The target is a DUF2299 domain-containing protein from Ignisphaera.

Target sequence: MFEEEFIGVEWVKKVEELLKGFGARFEAEESVRIHVGDVIVEVSESGGGFAIALSIEIPKSLSLEDVDRCANAYRDMLKLLVKSGTEPSYELDTSIGYTFLRATIELKDVSEVLDLLRKMLS

Starting minibinder sequence: IEELLELFFEVPKNIISDEAVEMLLKKLEELLEKNNGKGSVESIFIKKLIEIIEELKEEKKEEKKQ

In silico complex, binder last:
């Protein structure tokens, strides 16, 4: 049967409650995507646990018009990572025509997800 | 821009460690010297990265005083 979605819905509800309390901008589907300025923070299921991924978009050709925005997005990403106090893994995703720098933190359960989000959003 | 992308991977990895921060700043200053005279957006961006890292370093010091 196709009942695994009930489990995913439950953790999504818990994350949504936390985000509403912070007044955060987010979209929730199979995963939860949170917008912190130009940083995209995505919470998803990963390997029987969870992952939080922070992403910023870097244009392939950096112009004077983009340099402040890119630096500010990077600053925001670094501040979130420092607040998290965890060592992420990093990747560069160039397959979609834009370059995204992504930092990923693997977590065991939803409790760790909520704790990390409270640290980053406060 | 490709050299900057490699640094993007190193900055978040190293910002947690006080020792790594100094090595990172050294690498950024070396990269800035290589771009000297190019008058480029890359040079401006590298300078902004140095400022960001120094700002975060100061914020870490303030947390320790609490």
């Amino acid at each position: 049967m196709f009942e695994e979605e009930f489990i995913g819905v439950e953790w999504v509800k818990k994350v949504e409650e936390l985000l509403k309390g912070f007044g955060a901008r987010f979209e929730a589907e199979e995963s939860v995507r949170i917008h912190v300025g130009d940083v995209i923070v995505e919470v998803s299921e990963s390997g029987g646990g969870f992952a939080i991924a922070l992403s910023i978009e870097i244009p392939k050709s950096l112009s004077l018009e983009d340099v402040d925005r890119c630096a500010n997005a990077y600053r925001d990403m670094l501040k979130l990572l420092v607040k998290s106090g965890t060592e992420p893994s990093y990747e560069l995703d160039t397959s979609i025509g834009y370059t995204f720098l992504r930092a990923t933190i693997e977590l065991k359960d939803v409790s760790e997800v909520l704790d990390l989000l409270r640290k980053m959003l406060s | 821009i490709e050299e900057l992308l490699e640094l993007f991977f190193e900055v978040p990895k190293n910002i947690i460690s006080d020792e790594a921060v100094e090595m990172l700043l050294k690498k950024l200053e070396e990269l800035l010297e290589k771009n000297n005279g190019k008058g480029s957006v890359e040079s401006i961006f590298i300078k902004k990265l140095i400022e960001i890292i120094e700002e975060l370093k100061e914020e870490k010091k303030e947390e320790k005083k609490q």

All structures and effects on binding here are computed, not measured, and may be mistaken.

The first mutant has glycine in place of the binder's Lys13 and glutamate in place of Ser40. Predicted affinity rises, and it becomes the current lead. The starting design has no reliable placement on the target, so its contacts cannot be compared. Gly13, in the first helix, only grazes target Glu87, Pro88 and Tyr90, while Glu40, in the third, makes no lasting contact. Removing a long side chain may let the helix approach, but neither substitution is tested alone.

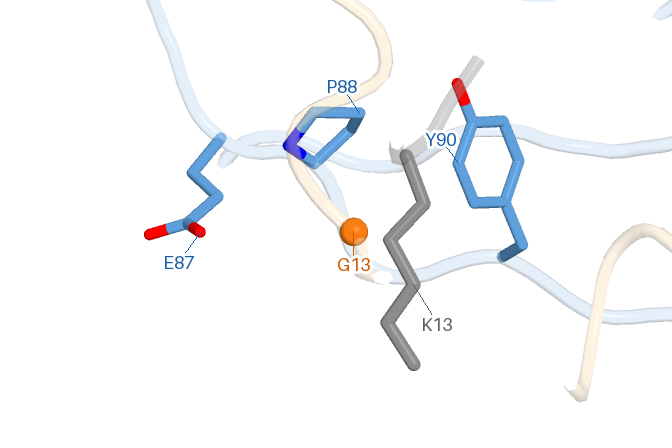
Glycine in place of Lys13 near Glu87, Pro88 and Tyr90, with the old side chain gray, the new residue orange and target residues blue. In every panel, a dashed line is a polar contact in that particular model; the discussion ignores those that don't recur across predictions.

Valine in place of Ile16, lysine in place of Phe45 and phenylalanine in place of Leu49 are together computed to be strongly unfavorable. In the current lead, loop residue Ile16 rests on target Val82 and Gly85. From the third helix, Phe45 covers target Leu62, Val67, Cys70 and Ala71, and Leu49 meets Tyr74. The mutant cannot be placed reliably. A charge on that nonpolar patch is a plausible cause, though all three substitutions could contribute.

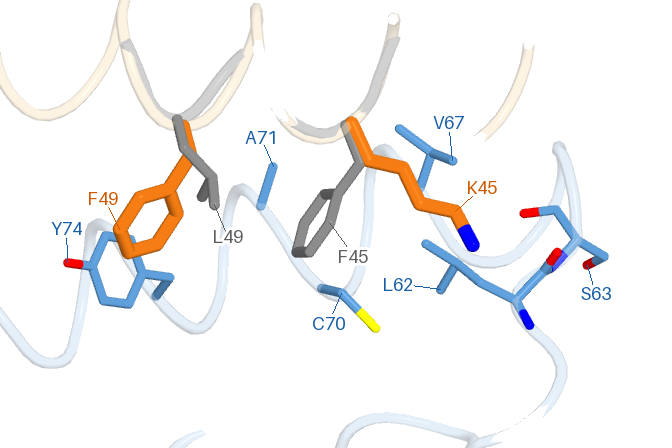
Lysine in place of Phe45 and phenylalanine in place of Leu49, overlaid on the earlier pose, with Leu62, Ser63, Val67, Cys70, Ala71 and Tyr74.

With phenylalanine in place of Lys48, the binder ranks worse. This third-helix lysine lies against target Val67 and Ala71 and forms a salt bridge with Asp68, whereas the mutant has no dependable pose. A rigid, bulky ring may fit poorly where a flexible chain lay, so the lost charge need not be the explanation.

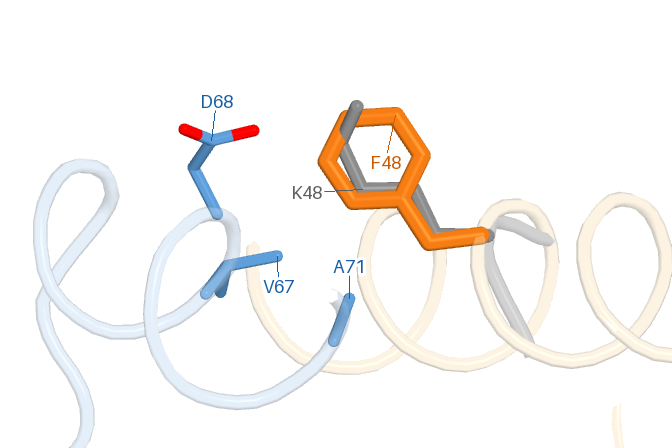
Phenylalanine in place of Lys48, with Val67, Asp68 and Ala71.

Next come methionine in place of Phe8, alanine in place of Pro12 and threonine in place of Gly39. The combination is computed to be favorable and becomes the current lead. Met8 keeps the ring's contacts with target Tyr74 and Leu101, and its backbone now hydrogen-bonds to Tyr74. Ala12 brushes the surface around target Leu78, which the proline did not steadily touch, and loop position 39 stays clear. Binder Val11 also reaches Leu78, although Ile52 and Ile53 leave Tyr74. Removing a proline may regularize the first helix, but the credit cannot be divided.

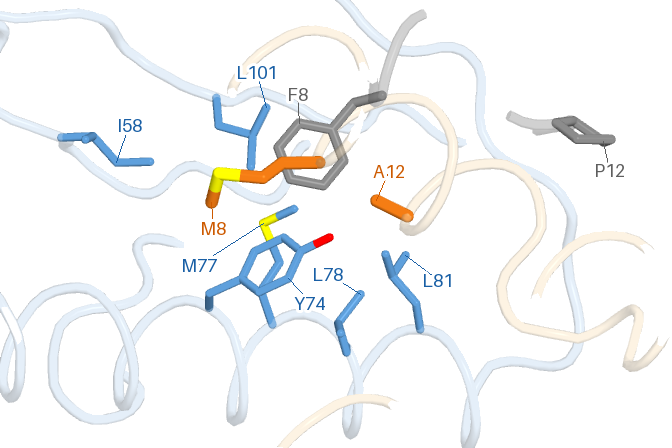
Methionine in place of Phe8 and alanine in place of Pro12, with Ile58, Tyr74, Met77, Leu78, Leu81 and Leu101.

Valine in place of Phe9 raises predicted affinity sharply and is carried forward. The phenylalanine lay on target strand residues Tyr90, Glu91, Leu92 and Leu101. Valine keeps all but Glu91, and the neighboring binder Glu10 gains Tyr90. A compact nonpolar group probably lets the first helix sit more comfortably against the strands.

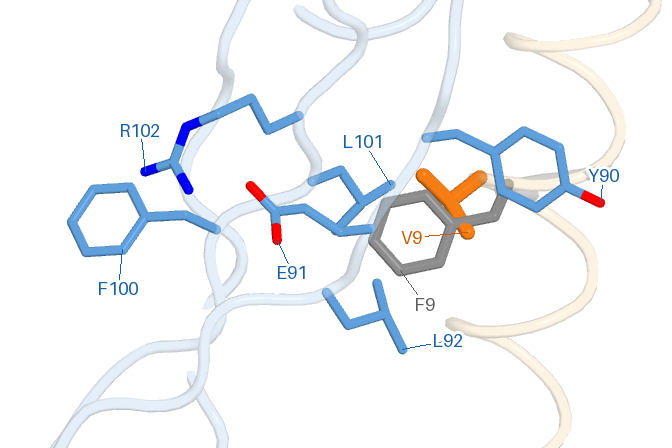
Valine in place of Phe9, with Tyr90, Glu91, Leu92, Phe100, Leu101 and Arg102.

A mutant with methionine in place of Ile1 and arginine in place of Ser17 ranks far better and takes over as the current lead. Met1 gives up a faint contact with target Lys60. In the loop, Arg17 reaches target Glu87, where serine had no steady partner. A long, positive side chain suits an acidic neighbor, but the contact is packing rather than a salt bridge, and its share of the gain is unknown.

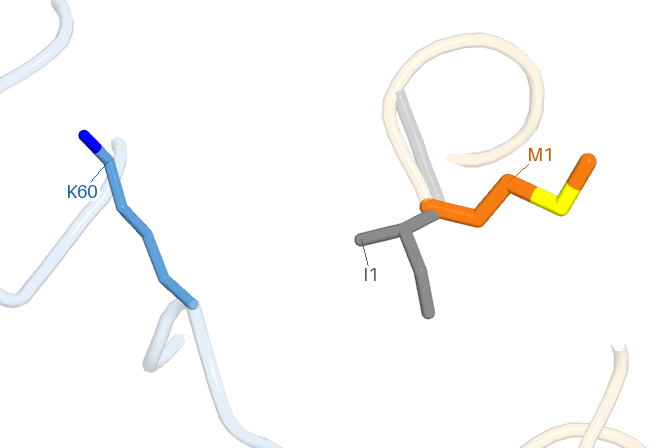
Methionine in place of Ile1, with Lys60.

Asparagine in place of Leu5, methionine in place of Ile16 and leucine in place of Ile44 leave predicted affinity about level, so the current lead stays. In the first helix, Leu5 contacts target Ile58, Leu92 and Thr99, while Asn5 contacts Leu92 and Leu101. Position 16 moves from target Gly85, Thr86 and Glu87 to Val82 and Gly85. Leu44 firms up a light touch on target Val67, and binder Arg17 leaves Glu87. Gains and losses may cancel.

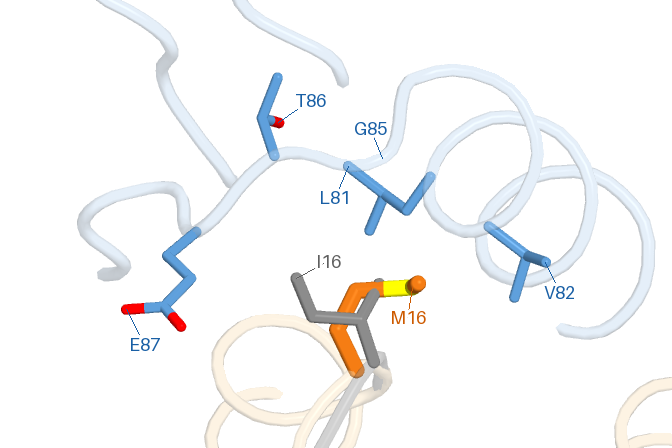
Methionine in place of Ile16, with Leu81, Val82, Gly85, Thr86 and Glu87.

The ranking barely moves with alanine in place of Val41 and valine in place of Leu56, and neither is kept. Both shorten third-helix side chains. Position 41 loses target Leu62 but holds Ser63 and Leu64, and position 56 loses Lys79 but holds Leu78. New salt bridges from binder Glu55 and Glu59 to Lys79 may offset the reduced packing.

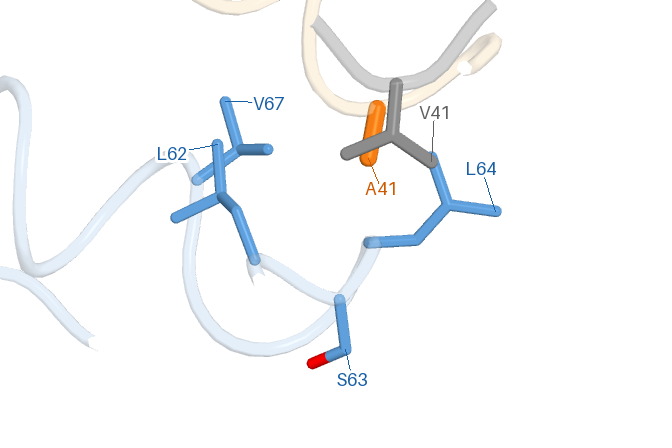
Alanine in place of Val41, with Leu62, Ser63, Leu64 and Val67.

When asparagine in place of Leu5 is paired with alanine in place of Val41, predicted affinity falls steeply. Ala41 retains the valine's partners, but Asn5 holds only target Leu92. Binder Glu6, Glu10 and Ile15 also lose Leu92, Tyr90 and Leu81, respectively. This suggests a loosened first helix, which new contacts, including a salt bridge from binder Arg17 to Glu87, do not make up for.

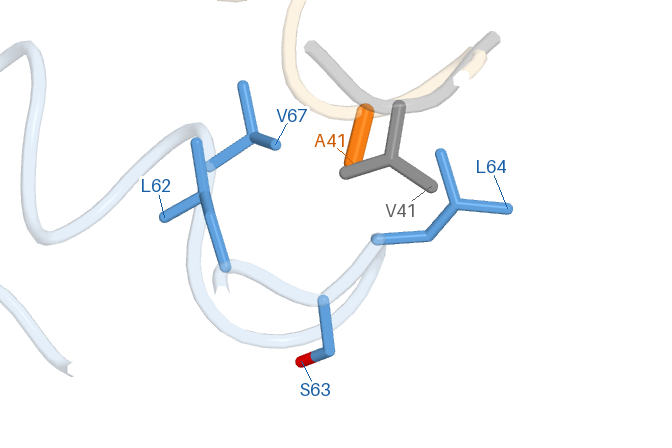
Alanine in place of Val41, with Leu62, Ser63, Leu64 and Val67.

Proline in place of Phe45 and arginine in place of Ile52 rank far worse. The phenylalanine covered the nonpolar patch around target Val67, and the isoleucine lay on Ala71 and Arg75. No trustworthy pose remains. Proline removes the ring and can distort the third helix, while arginine brings like charge toward Arg75. Either could be responsible.

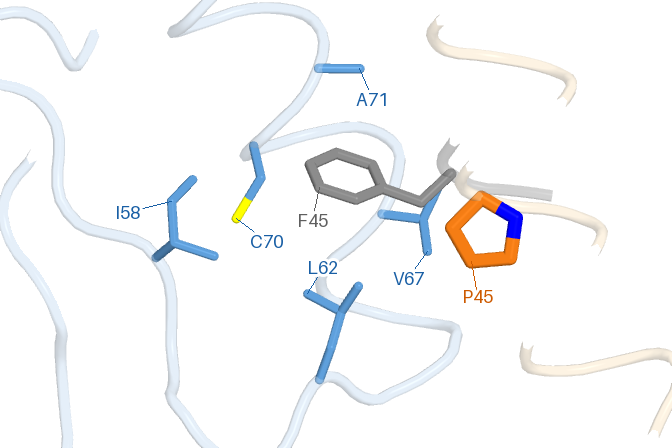
Proline in place of Phe45, overlaid on the earlier pose, with Ile58, Leu62, Val67, Cys70 and Ala71.

Asparagine in place of Leu5 with methionine in place of Ile16 is computed to be roughly neutral, and the current lead is retained. Asn5 again trades target Ile58 and Thr99 for Leu101, and Met16 trades Thr86 and Glu87 for Val82. Binder Arg17 now forms a salt bridge with Glu87. The earlier Leu44 is evidently not needed for this pair to break even.

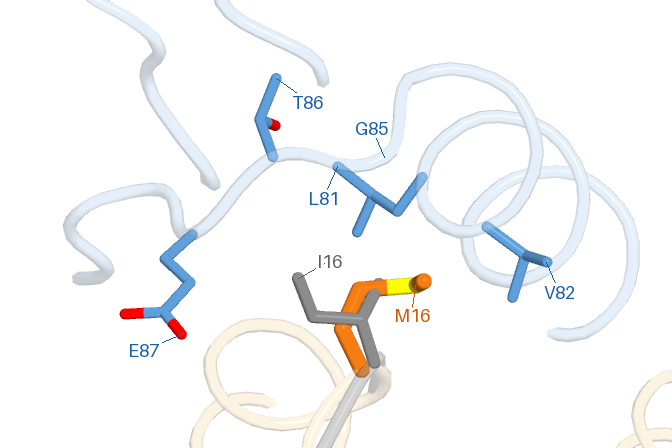
Methionine in place of Ile16, with Leu81, Val82, Gly85, Thr86 and Glu87.

Predicted affinity holds steady with alanine in place of Val41 and alanine in place of Lys48, and neither is adopted. Ala41 lets go of target Leu62. Ala48 only skims Ala71, losing Val67 and the salt bridge to Asp68. That bridge therefore looks dispensable here, supporting the idea that bulk was the trouble with phenylalanine at 48.

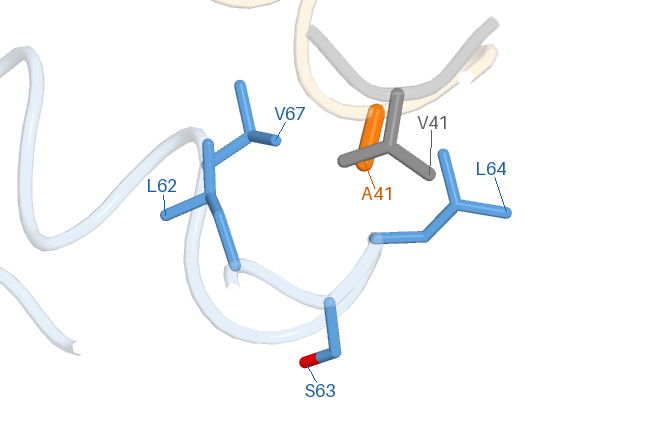
Alanine in place of Val41, with Leu62, Ser63, Leu64 and Val67.

Combining asparagine in place of Leu5, methionine in place of Ile16 and alanine in place of Val41 gives about the same ranking as the current lead, which stays. Asn5 lies on target Leu92, Thr99 and Leu101, Met16 on Val82 and Gly85, and Ala41 on Ser63 and Leu64. Only Met16 separates this mutant from the much poorer Asn5 and Ala41 pair. It appears to compensate, perhaps by securing the loop on Val82.

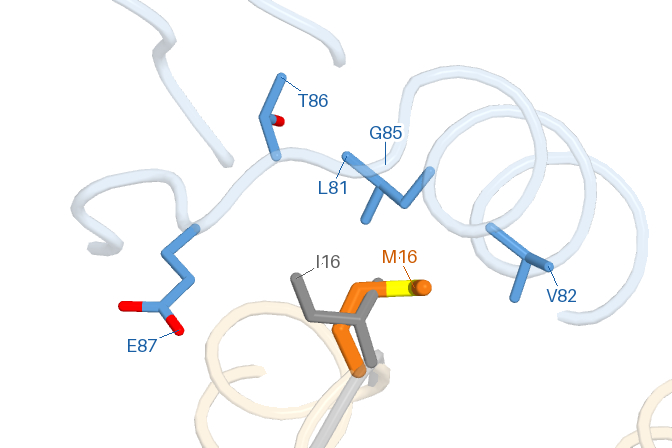
Methionine in place of Ile16, with Leu81, Val82, Gly85, Thr86 and Glu87.

Tyrosine in place of Leu49 is computed to be highly unfavorable. Both side chains contact target Tyr74, but the surroundings shift. Binder Phe45 loses Ala71 and picks up Asp66, while Leu5 loses Thr99 and Glu6 loses Leu92. The larger ring may nudge both helices out of position.

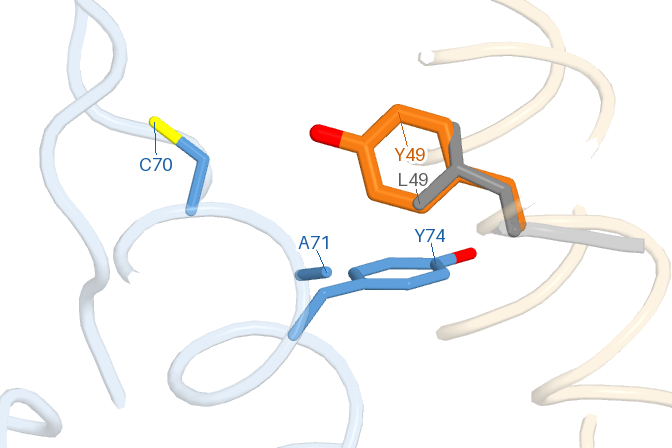
Tyrosine in place of Leu49, with Cys70, Ala71 and Tyr74.

With asparagine in place of Leu5 and glutamine in place of Lys47, predicted affinity drops substantially. Position 47, in the third helix, has no steady target contact either way. Asn5 keeps only target Leu92, and binder Val9 loses Tyr90 and Leu101, though Val11 and Ala12 gain Tyr74. As before, a small polar residue at 5 seems to weaken the hold on the strands when Met16 is absent.

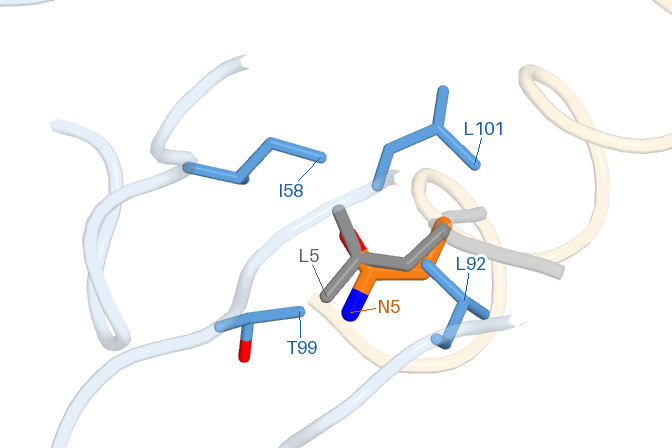
Asparagine in place of Leu5, with Ile58, Leu92, Thr99 and Leu101.

Tyrosine in place of Leu5 together with tyrosine in place of Phe45 ranks much worse. Tyr5 keeps target Ile58 and Leu92, loses Thr99 and hydrogen-bonds to the backbone of Pro59. Tyr45 keeps all the phenylalanine's partners. These contacts do not explain the drop, though crowding at 5 or a hydroxyl on the nonpolar patch at 45 could.

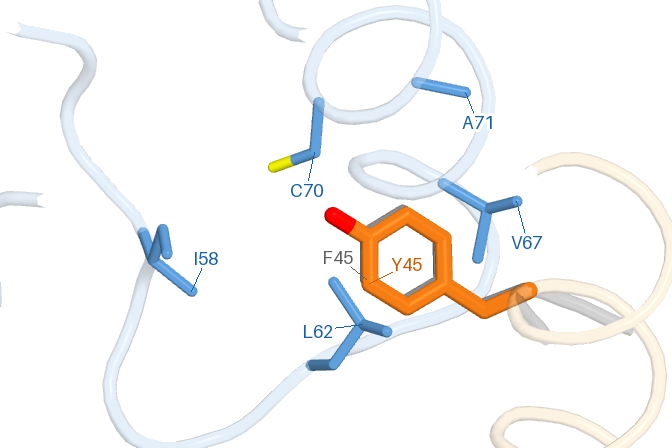
Tyrosine in place of Phe45, with Ile58, Leu62, Val67, Cys70 and Ala71.

The best design overall is the mutant that introduced Met1 and Arg17, which also carries Met8, Val9, Ala12, Gly13, Thr39 and Glu40. It ranks far better than the start and has a confidently predicted interface.

Final sequence: MEELLELMVEVAGNIIRDEAVEMLLKKLEELLEKNNGKTEVESIFIKKLIEIIEELKEEKKEEKKQ

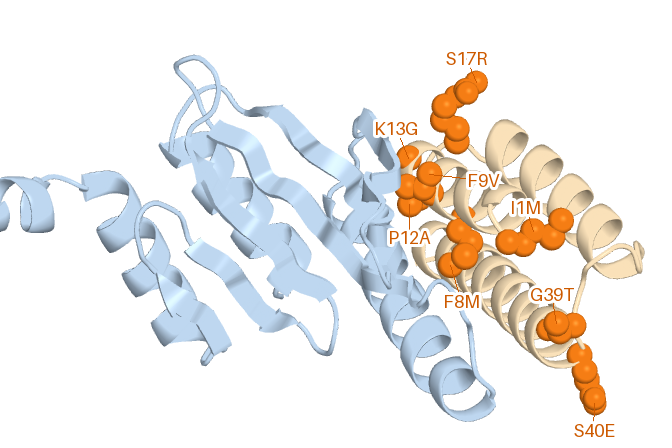
The final complex, with the target pale blue, the binder pale orange and side chains that differ from the start as orange spheres.

Against this target, the predictions favor a largely nonpolar interface built from two binder helices and a loop. The first helix does well with leucine at 5, methionine at 8 and, most clearly, a compact valine at 9, together covering target Ile58, Tyr74, Tyr90, Leu92 and Leu101. Binder Val11 and Ile15 extend this onto Leu78. In the loop, isoleucine or methionine at 16 sits by target Gly85, and arginine at 17 can reach Glu87.

In the third helix, the predictions favor keeping phenylalanine at 45 on target Leu62, Val67, Cys70 and Ala71, leucine at 49 on Tyr74, and isoleucine at 52 beside Ala71 and Arg75. Positions 41, 48 and 56 can be trimmed in some combinations, without gain.

The predictions disfavor phenylalanine at 9 or 48, tyrosine at 49, and asparagine at 5 without methionine at 16. Lysine, proline or tyrosine at 45, tyrosine at 5 and arginine at 52 also appear only in much poorer mutants, although always alongside other substitutions.